Target, a DUF3848 domain-containing protein from Fusobacterium: MSKRKKNLEKVIQQCQKTLDRIDEELTKPEPKLTPYDIEMGNFDEVPRLILKEAKKQIKIMMQVLDKNEYMPDYIYPLIDSYLIDTELCDLLFETESIYKKYT

Starting design, a 92-residue minibinder: SDREVFREFRRLLREAIDVLQQEPVDEEEGERVFRRFDELAGELEYIIFEKAEELPDAERLKESLLIRYDKLQRYRARRVRDFPEFLEEQRQ

The predicted pose of the binder on its target:
């Protein structure tokens, strides 16, 4: 029980850290991208649309805390794109990993 | 066409991610999907190599394939890190 509670606190802390970083990124102006650019993964920074979707999903993860009840899919466009390793991308992947590992 | 092959590449990429999203990961399905994905990536790279000087889009397609392939392999490695029993099944 104490271990389970510690694990869930770790998930919550990671999720909040990432939400804060997403909010920081959302203060930046977005380069002009067409819907086709986004669909085809023609971006090297995470578009606001994808960031907002990831934020939505991470909030649900924090509410549910159970990968069998809710499985996020925000990493699909992160892989299927021109994105390269960045601190933000690392956070997004690690948050999904920690959620799946500890819930 | 090159566009159709690239579309199939993206489809298989998402299937590979789908396999990695399973709990637990279906290792046999994963091996099949990754093998097919690697085969298609090789076909694309070969076609792009032959057509690189003829088509401006060929170099962009090569870059896109390599970046996506690298990220998929990194995601797979992360999945193995989190589930050691999956790693044990892959050892020779």
């Amino acid at each position: 029980m104490s271990k389970r509670k510690k694990n869930l606190e770790k998930v919550i802390q990671q999720c909040q850290k990432t939400l804060d970083r997403i909010d920081e990124e959302l203060t930046k102006p977005e380069p002009k991208l067409t819907p086709y650019d986004i669909e085809m993964g023609n971006f090297d920074e995470v578009p606001r649309l994808i960031l907002k979707e990831a934020k939505k999903q991470i909030k649900i993860m924090m509410q549910v805390l159970d990968k069998n009840e809710y499985m996020p899919d925000y990493i699909y466009p992160l892989i299927d794109s021109y994105l390269i390793d960045t601190e933000l991308c690392d956070l997004l992947f690690e948050t999904e990993s920690i959620y799946k590992k500890y819930t | 066409s090159d566009r159709e092959v690239f579309r199939e590449f993206r489809r298989l990429l998402r299937e590979a991610i789908d396999v990695l999203q399973q709990e637990p990961v279906d290792e046999e399905e994963g091996e099949r999907v990754f093998r097919r994905f690697d085969e298609l990536a090789g076909e694309l790279e070969y076609i792009i190599f032959e057509k690189a000087e003829e088509l401006p889009d060929a170099e962009r397609l090569k870059e896109s394939l390599l970046i996506r392939y690298d990220k998929l392999q990194r995601y797979r490695a992360r999945r193995v890190r989190d589930f050691p029993e999956f790693l044990e099944e892959q050892r020779q």

The target's site is mostly helical. It offers nonpolar and aromatic side chains (Met40, Ile75, Tyr76, Ile79, Phe93), acids (Asp80, Asp90, Glu94, Glu96), Lys100 and Lys101, and a loop bearing Tyr82. All structures and outcomes here are computed predictions; nothing has been measured. Each variant is compared with its parent, the best design so far. Changes are always in the binder, as is any residue below not identified as the target's.

Gln21 rests against target Tyr76, and Arg78 against target Phe93. How would p.Gln21Glu with p.Arg78Tyr alter the modelled interaction?

Result: It would weaken it greatly, by prediction. No reliable pose emerges, so contacts cannot show which change is responsible.

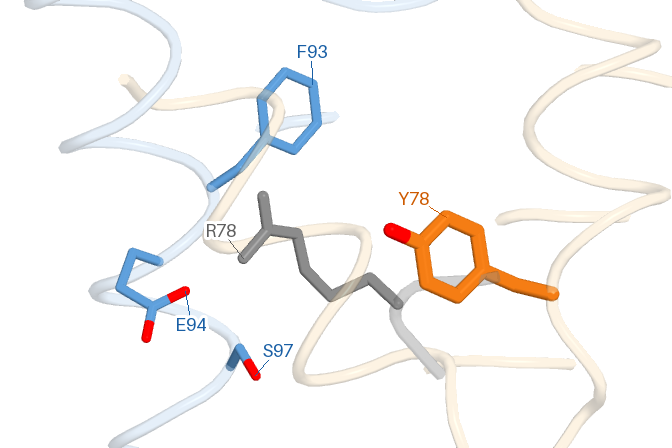
The p.Arg78Tyr change on the parent's pose, old side chain gray and new orange, with target Phe93, Glu94 and Ser97 in blue. Dashes in these pictures mark polar contacts in a single prediction; the text goes by what most predictions agree on, which may be fewer bonds.

Val25, in a loop, has no lasting target contact, while Arg78 meets target Phe93. What is the expected affinity change for the p.Val25Thr, p.Arg78His variant?

Result: A predicted increase, and this variant becomes the parent. His78 lies against target Phe93 and Glu94. The binder shifts, pairing Glu23 with target Lys100 and taking Arg60 off target Tyr82. A compact ring may fit better than arginine, though Thr25 could contribute indirectly.

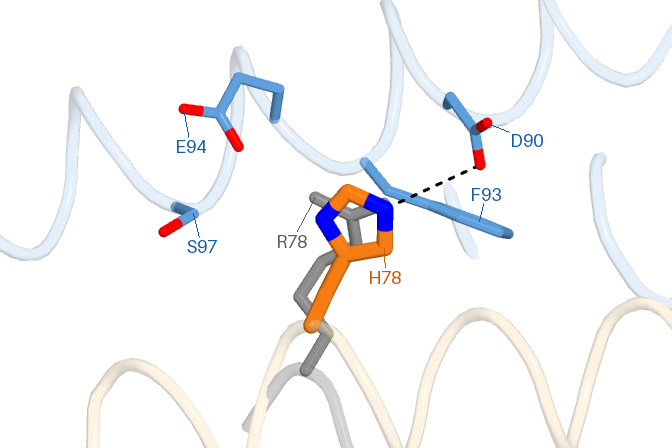
The p.Arg78His change beside target Asp90, Phe93, Glu94 and Ser97.

Phe6 touches target Met40; Glu54 and Pro84 make no steady contact. What's the predicted binding outcome of p.Phe6Asn, p.Glu54Lys and p.Pro84Leu?

Result: A predicted improvement, and all three changes pass into the new parent. Asn6 still meets target Met40, while Lys54 and Leu84 stay off the interface. Ser64 and Arg68 gain contact with target Tyr82, and Asp18 leaves target Tyr76. Proline cannot donate a backbone hydrogen bond, so removing it may steady the third helix.

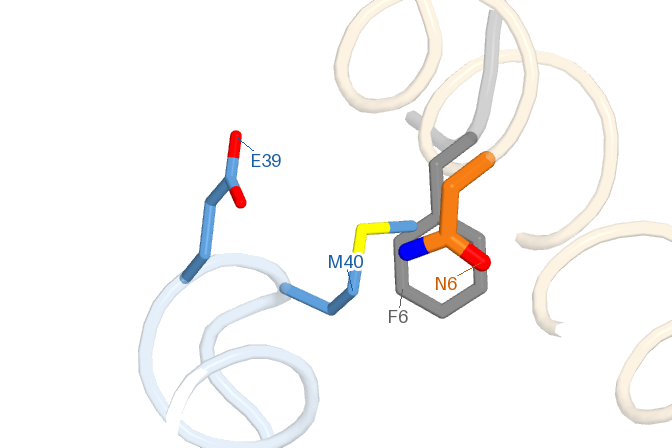
The p.Phe6Asn change beside target Glu39 and Met40.

Arg68 forms a salt bridge with target Asp80, as Glu85 does with target Lys101. Tyr75 covers target Ile75, Ile79 and Phe93 and hydrogen-bonds to target Glu96. How would p.Arg68Gln, p.Tyr75Phe and p.Glu85Tyr alter the modelled interaction?

Result: It likely wouldn't change it, so the parent stays. Gln68 retains a hydrogen bond to the backbone of target Asp80, Phe75 keeps the nonpolar contacts, and Tyr85 leans on target Lys101. The hydroxyl and both salt bridges seem dispensable, though new contacts from Arg74 and His78 may compensate.

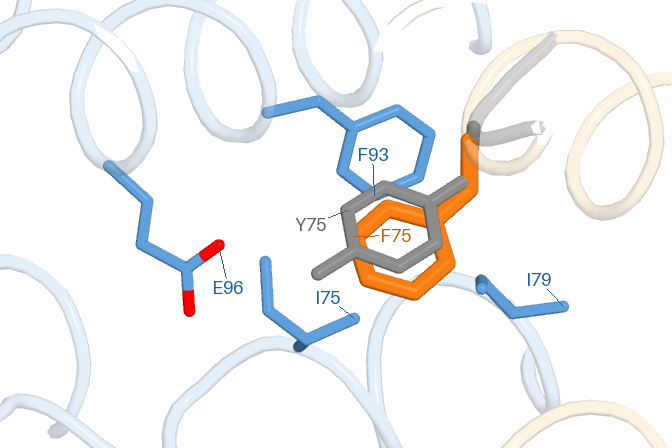
The p.Tyr75Phe change among target Ile75, Ile79, Phe93 and Glu96.

Arg68 pairs with target Asp80, Leu72 grazes target Ile79, and Arg74 touches target Thr86 while pairing with target Asp90. What is the expected affinity change for p.Arg68His, p.Leu72Tyr and p.Arg74Pro?

Result: A large predicted decrease. The binder cannot be placed with confidence. Proline probably disturbs the helix along the site, and removing two arginines that face acids may add to the cost.

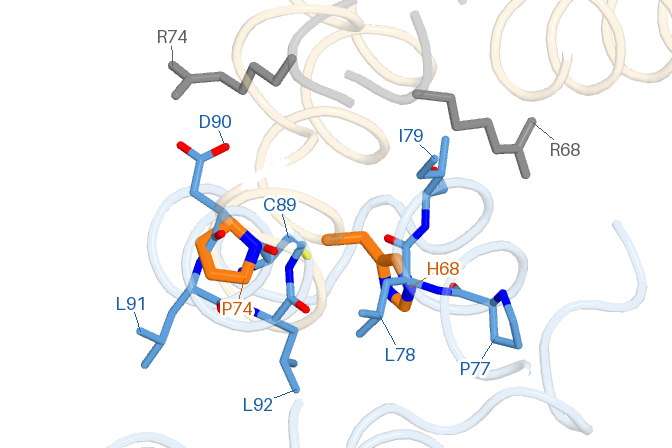
The p.Arg68His and p.Arg74Pro changes on the parent's pose, near target Ile79, Asp90 and Phe93.

Leu72 brushes target Ile79, and Tyr75 spans target Ile75, Ile79, Phe93 and Glu96. What's the predicted binding outcome of p.Leu72Phe with p.Tyr75Ser?

Result: A large predicted reduction. The binder adopts another pose, with Ser75 on target Tyr36 and Phe72 just reaching target Met40. Serine is probably too small and polar to hold the nonpolar patch that tyrosine covers.

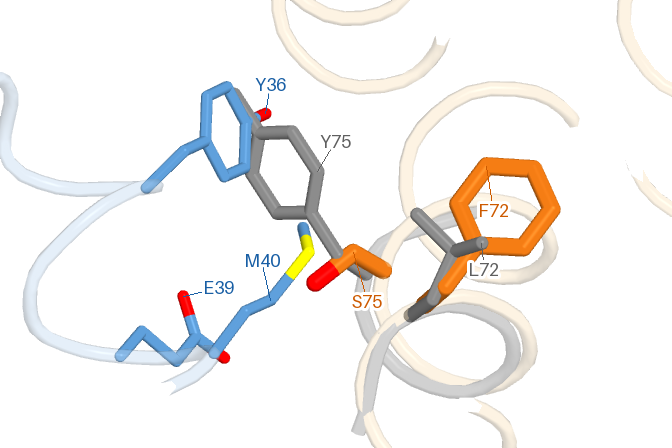
The p.Tyr75Ser and p.Leu72Phe changes near target Tyr36, Glu39 and Met40, with the parent overlaid on the variant's pose.

Tyr75 occupies that patch, His78 meets target Phe93 and Glu94, and Arg79 sits near the like charge of target Lys100. How would p.Tyr75Ile, p.His78Phe and p.Arg79Phe alter the modelled interaction?

Result: It is predicted to weaken it. The new isoleucine reaches the patch but not target Glu96, Phe78 adds target Asp90, and Phe79 hardly meets target Lys100. A branched side chain may cover the patch less well than a ring, outweighing any relief of charge repulsion.

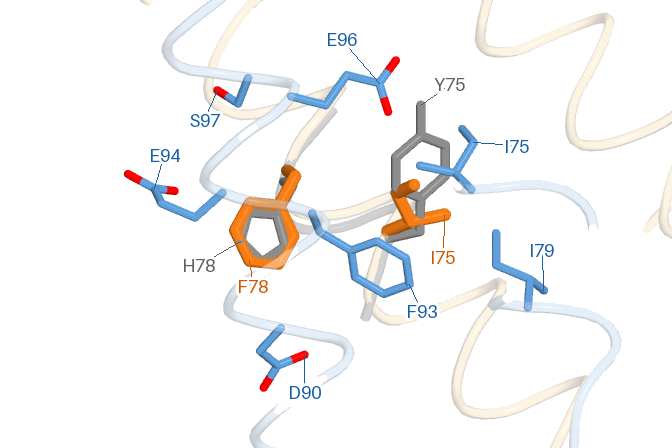
The p.Tyr75Ile and p.His78Phe changes with target Ile75, Ile79, Phe93 and Glu94.

Arg68 and Arg74 pair with target Asp80 and Asp90 respectively, and His78 rests on target Phe93 and Glu94. What is the expected affinity change for p.Arg68Glu, p.Arg74Ala and p.His78Ala?

Result: A steep predicted decrease. The pose moves, Glu68 lands on target Leu83, and neither alanine holds a contact. Target Asp80 plausibly repels the glutamate, while alanine seems too short to reach across.

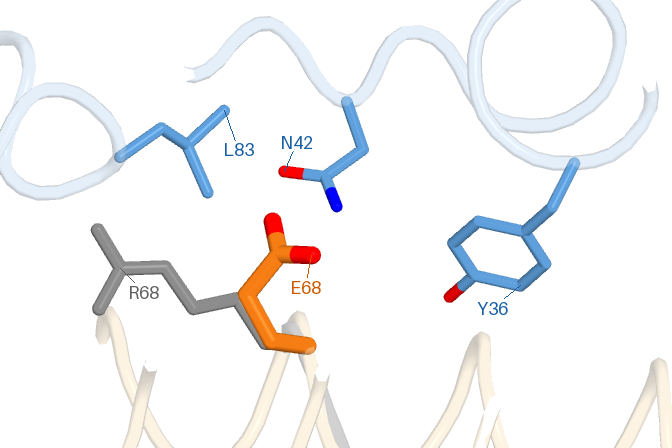
The p.Arg68Glu change near target Tyr36, Asn42 and Leu83, with the parent overlaid on the variant's pose.

Arg60 touches target Tyr36 and pairs with target Asp37; Tyr75 lies on the nonpolar patch. What's the predicted binding outcome of p.Arg60Tyr with p.Tyr75Asn?

Result: A large computed reduction. Tyr60 has no steady partner, and Asn75 keeps only target Ile79. The binder shifts, and Arg68 loses its bonds to target Asp80. As with serine, a small polar residue at position 75 is a likely cause.

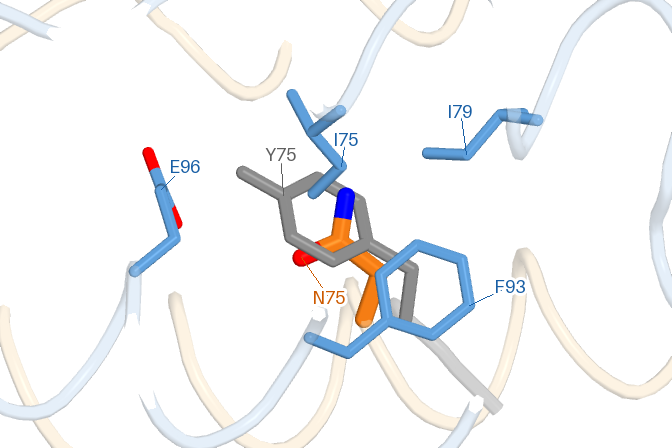
The p.Tyr75Asn change among target Ile75, Ile79, Phe93 and Glu96.

His78 contacts target Phe93 and Glu94, and Glu85 pairs with target Lys101. How would p.His78Leu with p.Glu85Tyr alter the modelled interaction?

Result: It likely wouldn't change it, and neither change is kept. Leu78 holds target Phe93, Tyr85 skims target Lys101, and Arg3 gains a salt bridge to target Glu39. Covering target Phe93 apparently does not require histidine.

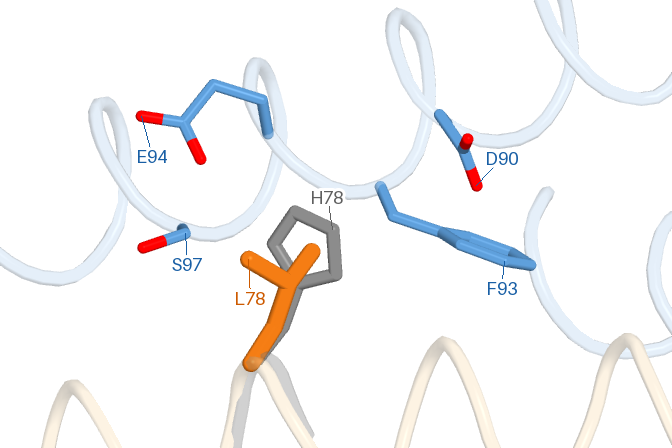
The p.His78Leu change beside target Asp90, Phe93, Glu94 and Ser97.

Ser64 touches target Tyr82, Tyr75 covers the patch, and Glu85 pairs with target Lys101. What is the expected affinity change for p.Ser64Leu, p.Tyr75Leu and p.Glu85Pro?

Result: A predicted decrease. Leu64 adds target Tyr36 and Met40, and Leu75 keeps the patch without reaching target Glu96. The salt bridges from positions 85 and 89 to target Lys101 disappear. Losing the ring, putting proline in the helix, or both could account for it.

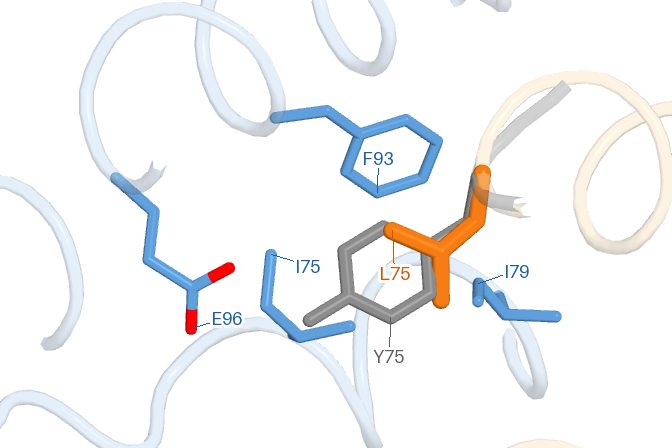
The p.Tyr75Leu change among target Ile75, Ile79, Phe93 and Glu96.

Thr25 and Leu84 have no steady target contact, while His78 meets target Phe93 and Glu94. What's the predicted binding outcome of p.Thr25Val, p.His78Phe and p.Leu84Pro?

Result: A large predicted reduction. Phe78 keeps both partners, so its contacts do not explain the drop. Elsewhere, Arg68 leaves target Tyr82, and Lys71 loses target Ile84 and Thr86. Restoring the original valine and proline may alter how the binder presents its third helix.

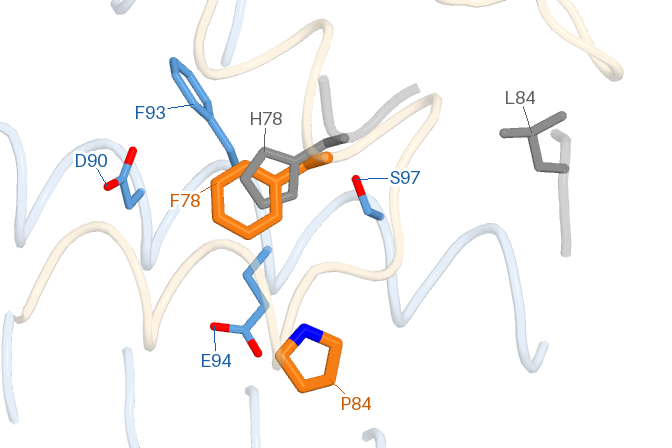
The p.His78Phe and p.Leu84Pro changes with target Asp90, Phe93, Glu94 and Ser97.

Leu13 rests on target Ile79 and Asp80. Lys71 hydrogen-bonds to the backbone of target Leu78, Ser81 and Ile84, and Asp82 to target Ser97. How would p.Leu13Ala, p.Lys71Arg and p.Asp82Arg alter the modelled interaction?

Result: It is expected to weaken it. Ala13 loses contact, Arg71 misses target Leu78, and Arg82 meets target Lys100 and Lys101 near the like charge of target Lys67. Lysine's compact tip may suit the cluster of backbone oxygens better, but lost packing or repulsion could matter as much.

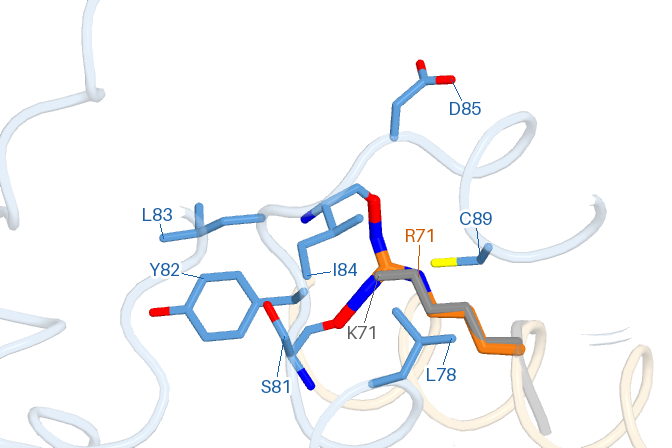
The p.Lys71Arg change among target Leu78, Ser81, Tyr82, Ile84 and Cys89.

Asp2 lightly touches target Tyr36 and Met40, as Gln21 does target Ile75 and Glu96. What is the expected affinity change for the p.Asp2Met, p.Gln21Trp variant?

Result: None to speak of is predicted, and the parent stands. Met2 grazes target Met40, while Trp21 spreads over target Met71, Pro72, Asp73, Ile75 and Tyr76. The contacts do not reveal why this broader coverage brings no gain.

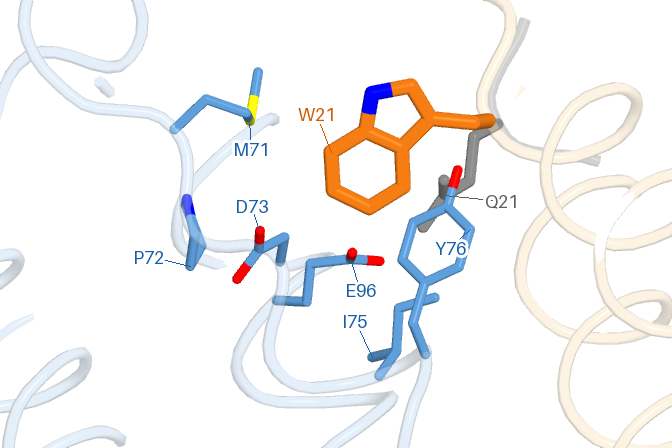
The p.Gln21Trp change with target Met71, Pro72, Asp73, Ile75 and Tyr76.

Asn6 touches target Met40, and His78 target Phe93 and Glu94. What's the predicted binding outcome of p.Asn6Leu with p.His78Phe?

Result: No meaningful shift is predicted, so the parent remains. Both new residues keep those partners, and Phe78 adds target Asp90. Phenylalanine thus seems tolerated here, suggesting that the earlier losses involving p.His78Phe owe more to the accompanying changes.

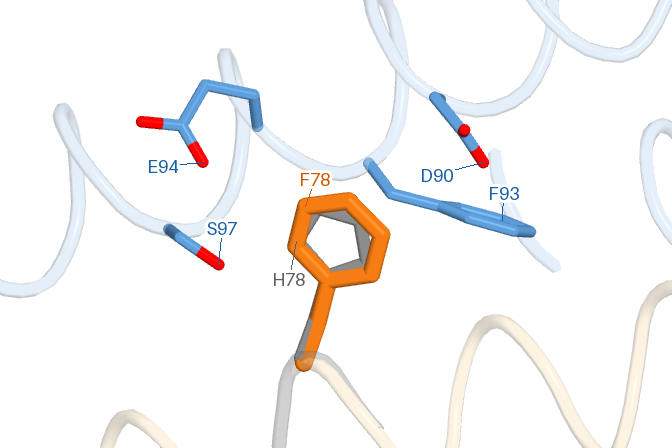
The p.His78Phe change beside target Asp90, Phe93, Glu94 and Ser97.

Arg60 engages target Tyr36 and Asp37, Arg68 holds target Asp80 and Tyr82, and Asp70 brushes target Thr86. How would p.Arg60Met, p.Arg68Lys and p.Asp70Asn alter the modelled interaction?

Result: It likely wouldn't change it, and nothing is carried forward. Met60 keeps target Tyr36, Lys68 preserves the salt bridge and backbone bond to target Asp80, and Asn70 skims target Asp85. Lysine appears able to stand in for arginine, and the bridge to target Asp37 seems optional.

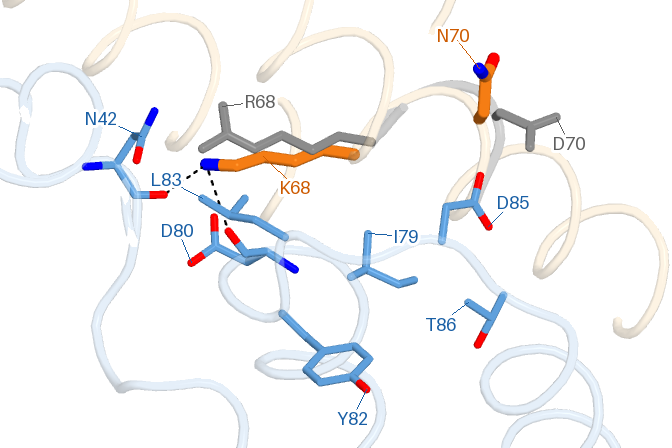
The p.Arg68Lys and p.Asp70Asn changes near target Asn42, Asp80, Leu83 and Asp85.

The best design overall is the third variant, which carries p.Phe6Asn, p.Val25Thr, p.Glu54Lys, p.Arg78His and p.Pro84Leu. Its interface is modelled with confidence, and it is predicted to bind far better than the starting design.

Its sequence: SDREVNREFRRLLREAIDVLQQEPTDEEEGERVFRRFDELAGELEYIIFEKAEKLPDAERLKESLLIRYDKLQRYRAHRVRDFLEFLEEQRQ

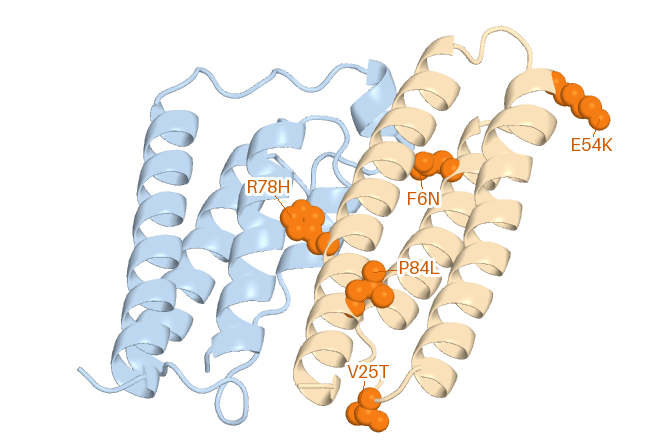
The final complex, with the target pale blue, the binder pale orange, and side chains that differ from the start as orange spheres.

The predictions favor a binder whose third helix carries most of the interface, although every variant combines changes, so the role of each position is an inference. The clearest preference is for an aromatic ring at position 75, tyrosine or phenylalanine, over target Ile75, Ile79 and Phe93. Variants with isoleucine or leucine there fare worse, and those with serine or asparagine far worse.

Position 68 appears to need a long hydrogen-bond donor facing target Asp80: arginine, lysine or glutamine. Position 78 accepts histidine, leucine or phenylalanine against target Phe93. On thinner evidence, the predictions favor keeping Lys71 at the target's backbone oxygens, Arg74 at target Asp90, and Leu13 from the first helix on target Ile79. Thr25 and Leu84 also seem worth retaining, despite making no steady contact.

Extra bulk at position 21 brings no evident gain. The predictions argue against proline in the third helix, an acid facing target Asp80, and trimming the contacting side chains to alanine.